Scientist: The starting design is a 94-residue minibinder against an acyl carrier protein from Actinomadura.

The target sequence is: MQEHTRQRPTSEALRAMVAEIMEIDVGEVTPEASFPTDLGMDSLQKTAVVVAMEQRFGVTLAPEQAAEARSVDDLLRLVGGEV

The binder starts as: MIEALIEILQILEALAKTKDANADILELLKEDIERMVEEERQNPHLTPRERRRRRRAIRDIMRIVPYLMRRTSDPEAREMFQRIKELAAEILRQ

Structure prediction before any mutation:
């Protein structure tokens, strides 16, 4: 019954994670919202997001990928783009 | 508060010298703590908004430190991370 892994995050899971770390309503974290400009995410908060990606979903972002991840849509693309 | 921040900074500088696999994250933490120390030296009277922002940053540090502890094999480094957690908790109690 609970045999399937939950390693692949959904947009909803990523939005909830970002909202939790930023301490804002999930409604503010649209998939397209820019982390630095729309949400005001600083480098420390972004690091917390990168750490949570690895801790919660087993996804390791290289420094270049972390720098390119500026929205939930970006995180989804990075996760789904791995072959 | 500034005394605890300075001690956290000193610990982070020492950890950076150990060539831990966490070097990129440690550098970011160090830069943020340095900014907090400089801000307090220039203006020691934080507004409620500034205090809330700093407290949120400290909570983020507390989210990150356990991850760093799991990725380090050096028991001395793990004790240093534990000290950072204690200092951060002290700041949040104030």
């Amino acid at each position: 019954m609970q045999e399937h892994t939950r390693q692949r995050p959904t947009s909803e899971a990523l939005r909830a994670m970002v909202a939790e770390i930023m301490e804002i309503d999930v409604g503010e974290v649209t998939p397209e919202a820019s982390f630095p400009t729309d949400l005001g995410m600083d480098s420390l908060q972004k690091t917390a997001v990168v750490v949570a990606m690895e801790q919660r979903f087993g996804v390791t972002l290289a420094p270049e990928q972390a720098a390119e991840a500026r929205s939930v849509d970006d995180l989804l693309r990075l996760v789904g783009g791995e072959v | 508060m500034i005394e605890a921040l300075i001690e956290i900074l000193q610990i982070l500088e020492a950890l950076a010298k150990t060539k831990d696999a966490n070097a990129d994250i440690l550098e970011l933490l160090k830069e943020d703590i340095e900014r907090m120390v400089e801000e307090e030296r220039q203006n020691p009277h934080l507004t409620p908004r500034e205090r809330r922002r700093r407290r949120r940053a400290i909570r983020d540090i507390m989210r990150i430190v356990p991850y760093l502890m799991r990725r380090t094999s050096d028991p001395e480094a793990r004790e240093m991370f534990q000290r950072i957690k204690e200092l951060a908790a002290e700041i949040l109690r104030q």

How does it sit?

Colleague: All the structures and outcomes here are predicted, and none is measured. On the binder's second helix, Ile25, Leu28 and Asp32 meet target Thr47, Ser43 and Leu44, respectively. On its third, Asp60, Ile61 and Ile64 gather around target Leu44, and Tyr67 lies against target Val51 and Glu54. At the edges, binder Arg59 and Arg71 form salt bridges with target Glu23 and Glu54.

Scientist: What happens with Asp24→Leu + Arg63→Asp in the binder?

Colleague: Asp24 has no lasting target contact, and Arg63 grazes target Glu20 and Ile21. The design ranks far worse, with no reliable pose. An aspartate near that acidic stretch may be repelled, though either mutation could be responsible.

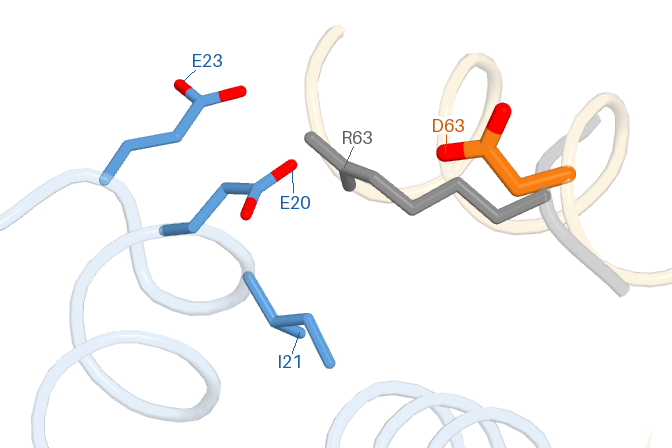
Arg63→Asp overlaid on the earlier pose near target Glu20, Ile21 and Glu23, with the old side chain gray, the new one orange and target residues blue. Here and below, any dashes link polar atoms that lie close in one sampled model; the discussion ignores those that don't recur across predictions.

Scientist: And Leu28→Glu + Ala57→Glu + Arg71→Asp?

Colleague: Leu28 rests on target Ser43, Ala57 brushes target Leu44, and Arg71 pairs with target Glu54. The predicted effect is roughly neutral, so we keep the start. Glu28 hydrogen-bonds to target Thr47 and Glu57 leans on target Leu44, perhaps offsetting the lost salt bridge.

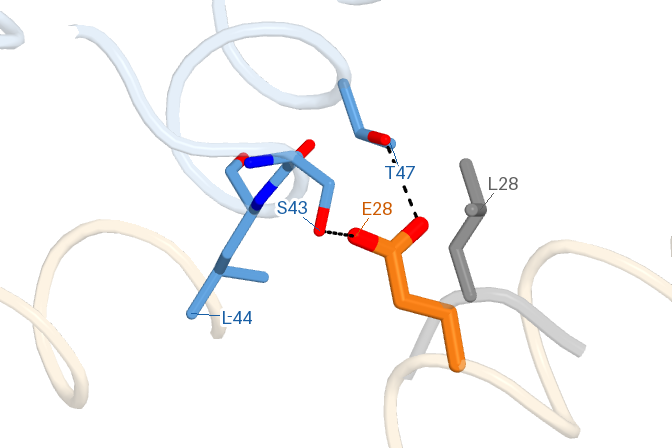
Leu28→Glu beside target Ser43, Leu44 and Thr47.

Scientist: How about Leu28→Tyr + Arg59→Tyr + Arg71→Ala?

Colleague: That replaces the leucine against target Ser43 and the arginines paired with target Glu23 and Glu54. By the model, it is far less likely to bind, and its placement is uncertain. Removing both salt bridges while adding bulk may be too much.

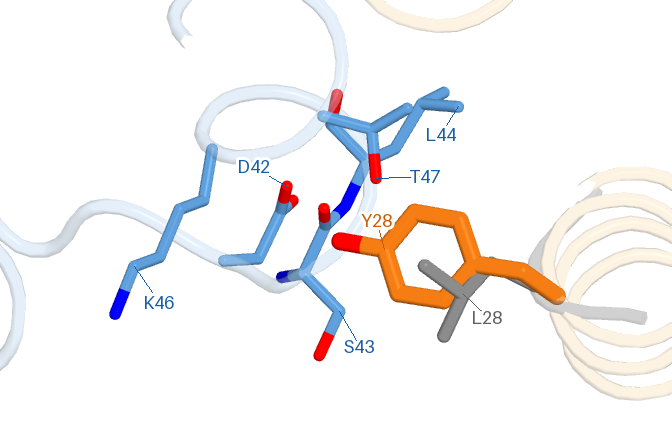
Leu28→Tyr overlaid on the earlier pose, with target Asp42, Ser43, Leu44, Lys46 and Thr47.

Scientist: What does Leu28→Thr + Arg56→His + Ala57→Val do?

Colleague: The original residues touch target Ser43, Glu23 and, faintly, Leu44. The predicted effect is strongly negative, leaving no trustworthy pose. Histidine is shorter than arginine and mostly uncharged, so it may suit target Glu23 poorly, but it isn't tested alone.

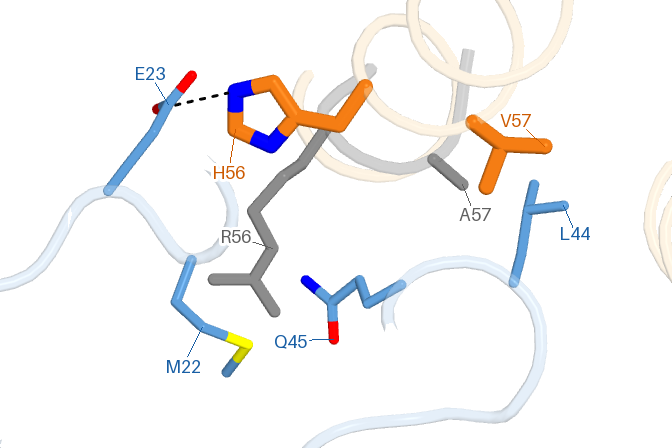
Arg56→His + Ala57→Val near target Met22, Glu23, Leu44 and Gln45.

Scientist: Take Arg53→His + Arg63→Thr.

Colleague: Arg53 makes no consistent target contact, while Arg63 just reaches target Glu20 and Ile21. This ranks worse, and the binder has no clear placement. Such light contacts explain little, though losing positive charge near an acidic patch could matter.

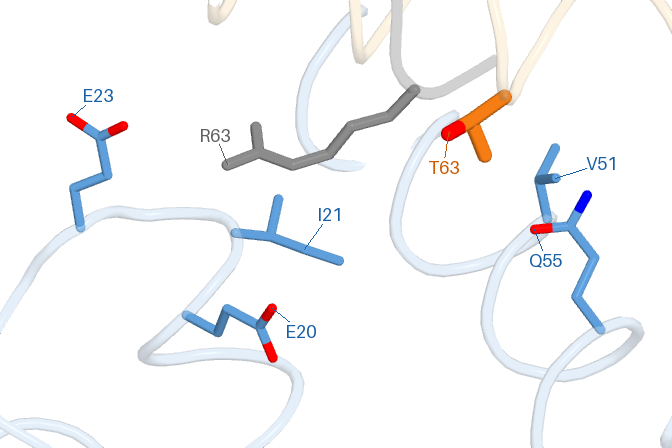
Arg63→Thr with target Glu20, Ile21, Glu23, Val51 and Gln55.

Scientist: And Arg56→Val + Ala57→Met + Arg71→Tyr?

Colleague: The arginines meet target Glu23 and Glu54, and the alanine skims target Leu44. The model finds this design much less likely to bind and cannot place it confidently. Again, positive charges facing target glutamates disappear, which may contribute.

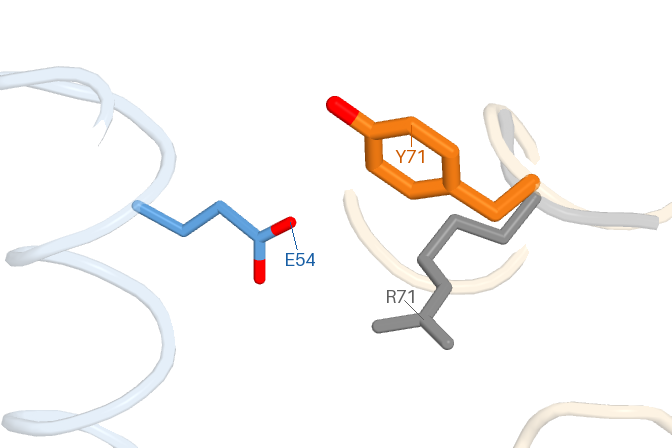
Arg71→Tyr overlaid on the earlier pose beside target Glu54.

Scientist: What about Leu28→Glu + Tyr67→Lys?

Colleague: Leu28 touches target Ser43, and Tyr67 covers target Val51 and Glu54. The pair ranks far worse, without a dependable pose. Glu28 is tolerated in another combination, so I suspect the loss of the aromatic ring over the target's valine.

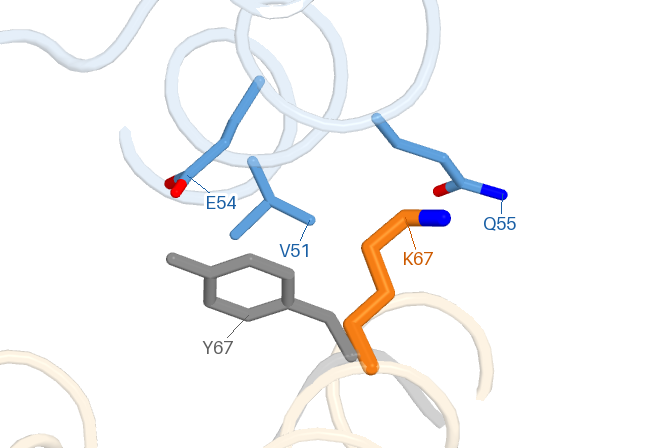
Tyr67→Lys overlaid on the earlier pose, with target Val51, Glu54 and Gln55.

Scientist: How does Ala57→Val + Ile61→Met + Ile64→Pro fare?

Colleague: All three original residues touch target Leu44, Ala57 only lightly, and Ile64 also meets target Thr47 and Ala48. The predicted effect is negative, and the pose is unresolved. Proline interrupts helical hydrogen bonding, so it could distort the binder's third helix.

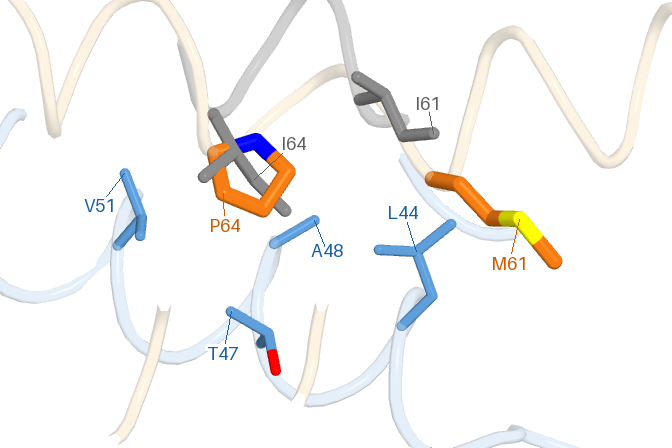
Ile64→Pro + Ile61→Met overlaid on the earlier pose, with target Leu44, Thr47, Ala48 and Val51.

Scientist: And Asp32→Ser + Ile61→Gln + Arg63→Ala?

Colleague: Asp32 and Ile61 sit against target Leu44, with Arg63 at the fringe of target Glu20 and Ile21. It ranks far worse, and no convincing pose emerges. A polar glutamine may be a poor partner for the target's leucine, though the other mutations could share the blame.

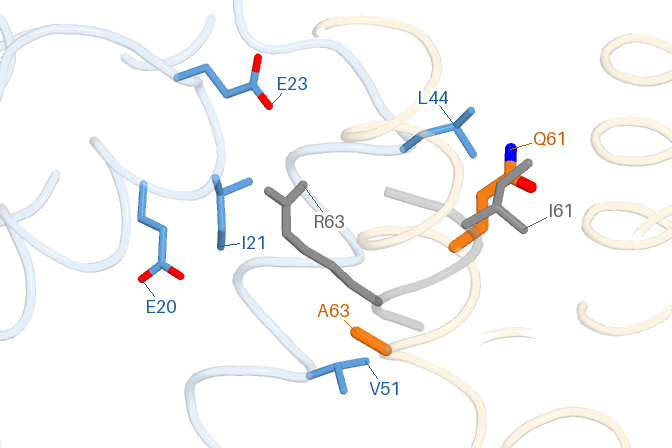
Arg63→Ala + Ile61→Gln with target Glu20, Ile21, Glu23, Leu44 and Val51.

Scientist: What about Leu28→Tyr + Ile61→Asn?

Colleague: These replace the contacts with target Ser43 and Leu44. Binding is far less likely, by the model, and the placement is unreliable. Tyrosine might crowd the start of the target helix, while asparagine gives up hydrophobic packing.

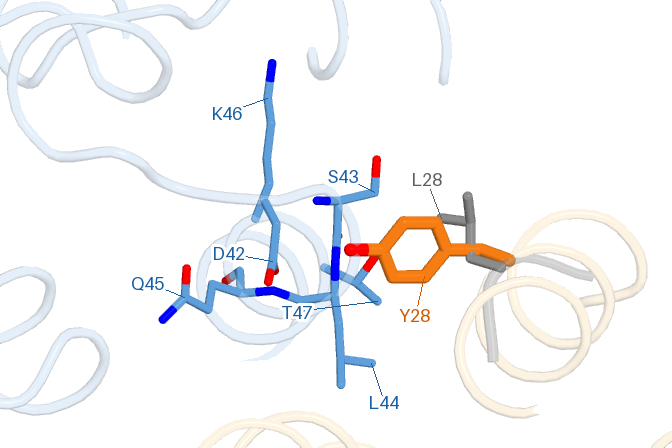
Leu28→Tyr overlaid on the earlier pose, with target Asp42, Ser43, Leu44, Gln45, Lys46 and Thr47.

Scientist: And Arg49→Glu + Asp60→Asn + Arg71→Lys?

Colleague: Arg49 has no stable target contact, Asp60 lies against target Leu44 and Ala48, and Arg71 pairs with target Glu54. This ranks far better and becomes the best design so far, carrying all three mutations forward. Asn60 keeps the packing and adds a hydrogen bond to the backbone of target Ile21. Lys71 retains the salt bridge, and Glu49 still makes no lasting contact. Asparagine can donate a hydrogen bond and removes a charge from a hydrophobic patch, a plausible explanation, though its effect isn't isolated.

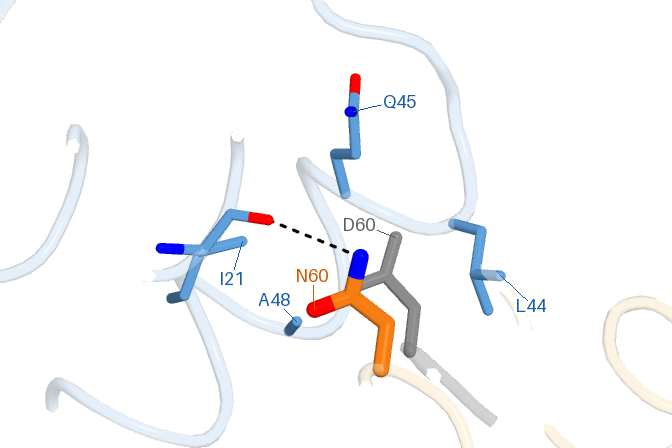
Asp60→Asn among target Ile21, Leu44, Gln45 and Ala48.

Scientist: From there, what does Arg59→His + Asn60→Met do?

Colleague: Arg59 holds the salt bridge to target Glu23, and Asn60 the bond to target Ile21. Against the best design so far, the predicted effect is strongly negative. His59 hardly reaches that glutamate, and Met60 touches target Ile21, Leu44 and Gln45 without the hydrogen bond. Binder Ile64 takes over from Ile61 against target Leu44. The new packing apparently cannot replace the polar links.

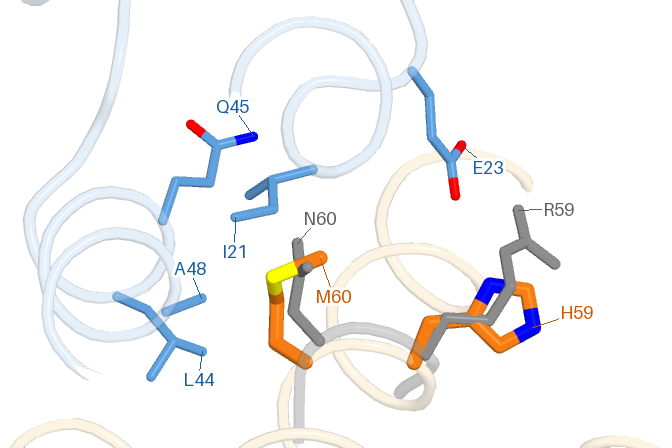
Asn60→Met + Arg59→His with target Ile21, Glu23, Leu44, Gln45 and Ala48.

Scientist: How about Leu29→Ile + Asp32→Gly + Ile61→Met?

Colleague: In the best design so far, Leu29 and Asp32 only brush target Leu44, while Ile61 sits firmly against it. The design ranks worse. Ile29 still grazes that leucine, but Gly32 and Met61 lose steady contact. Reduced packing may be the cost, and glycine can also loosen a helix.

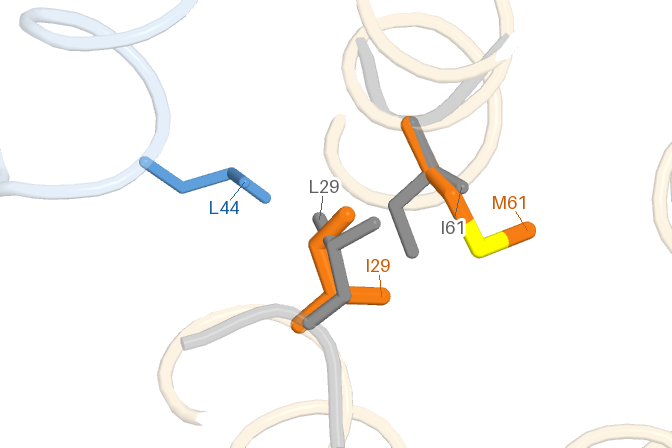
Ile61→Met + Leu29→Ile around target Leu44.

Scientist: And Leu28→Thr + Asp32→Ala?

Colleague: Leu28 now rests on target Ser43 and Leu44, and Asp32 skims the latter. By the model, this is more likely to bind, so both mutations join the best design so far. Thr28 and Ala32 keep those contacts, and binder Arg56 gains one with target Met22. Alanine favors helices and removes a charge beside the target's leucine, which may help. Thr28 also appears in an earlier design that ranks far worse, so its value is unclear.

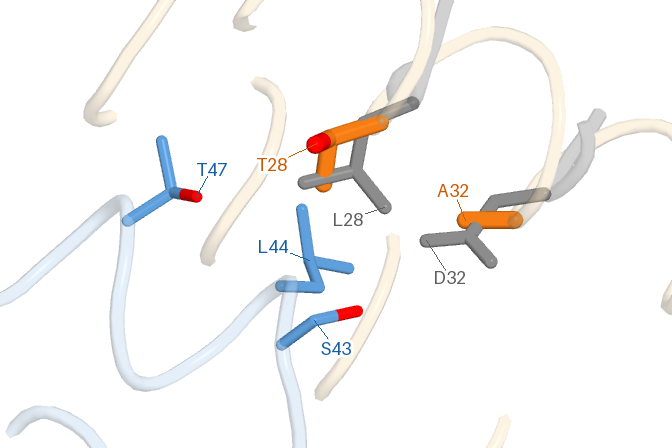
Leu28→Thr + Asp32→Ala beside target Ser43, Leu44 and Thr47.

Scientist: What happens with Ala32→Glu + Ile61→Phe?

Colleague: Ala32 touches target Leu44 lightly, and Ile61 more fully. The predicted effect is negative, so neither mutation stays. Glu32 now presses on that leucine while Phe61 only grazes it, and trading a hydrophobic neighbor for a charged one probably hurts.

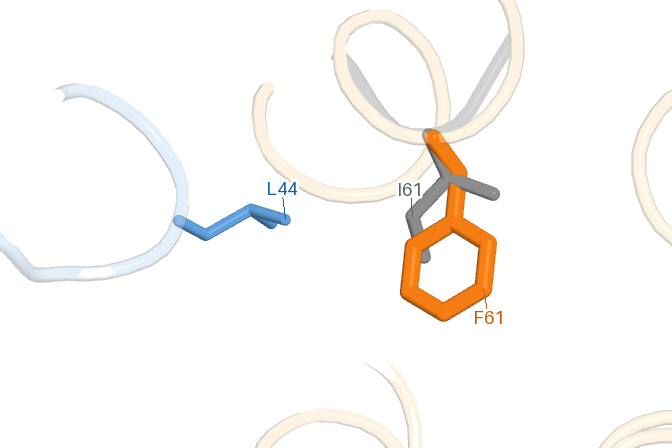
Ile61→Phe beside target Leu44.

Scientist: And Asn60→Phe + Ile64→Val?

Colleague: Asn60 bonds to the backbone of target Ile21, and Ile64 spans target Thr47, Ala48 and Val51. This ranks far worse. Phe60 meets target Ile21, Leu44 and Gln45 without that bond, and Val64 keeps only target Val51. Binder Arg56 and Arg63 also lose their packing on target Met22 and Ile21. The ring may be too bulky and the valine too short.

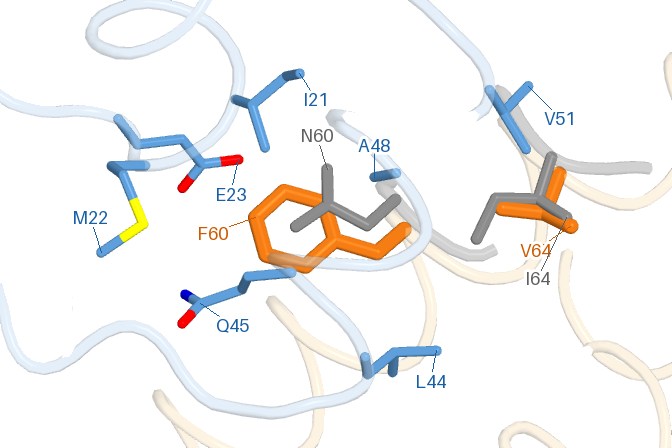
Asn60→Phe + Ile64→Val with target Ile21, Met22, Glu23, Leu44, Gln45, Ala48 and Val51.

Scientist: Which design is best overall?

Colleague: The one carrying Leu28→Thr + Asp32→Ala + Arg49→Glu + Asp60→Asn + Arg71→Lys. It ranks far better than the start, with a confidently predicted interface.

Its sequence is: MIEALIEILQILEALAKTKDANADILETLKEAIERMVEEERQNPHLTPEERRRRRRAIRNIMRIVPYLMRKTSDPEAREMFQRIKELAAEILRQ

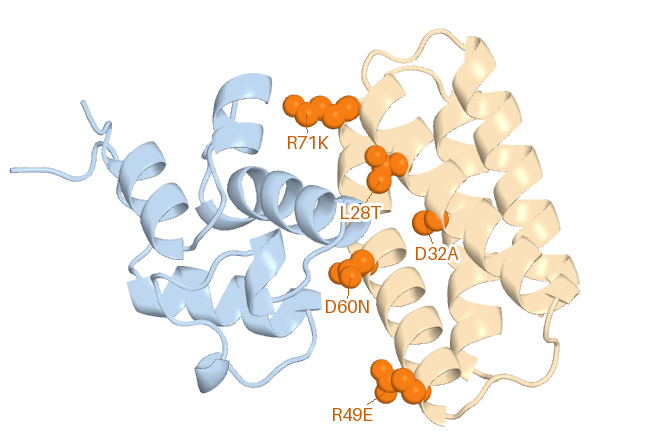
The final complex, with the target pale blue, the binder pale orange and side chains that differ from the start as orange spheres.

Scientist: So what does this target want from a binder?

Colleague: The predictions favor hydrophobic packing along the target helix, with binder Ile61 on Leu44, Ile64 across Thr47, Ala48 and Val51, Ile25 on Thr47, and Tyr67 over Val51, also hydrogen-bonding to Glu54. At binder position 60 they favor a compact, neutral hydrogen-bond donor, asparagine, reaching the backbone of target Ile21. Small, uncharged Thr28 and Ala32 work together beside target Ser43 and Leu44.

Around the edge they favor positive side chains, with binder Arg56 and Arg59 at target Glu23, Arg63 paired with target Glu20, and Lys71 with target Glu54, although one design loses that last bridge at no net cost.

They argue against bulky hydrophobic residues at binder position 60, tyrosine at 28, proline or valine at 64, and replacing Ile61, Tyr67 or the arginines facing the target's acidic patch. Since the mutations always come in groups, each of these preferences is an inference.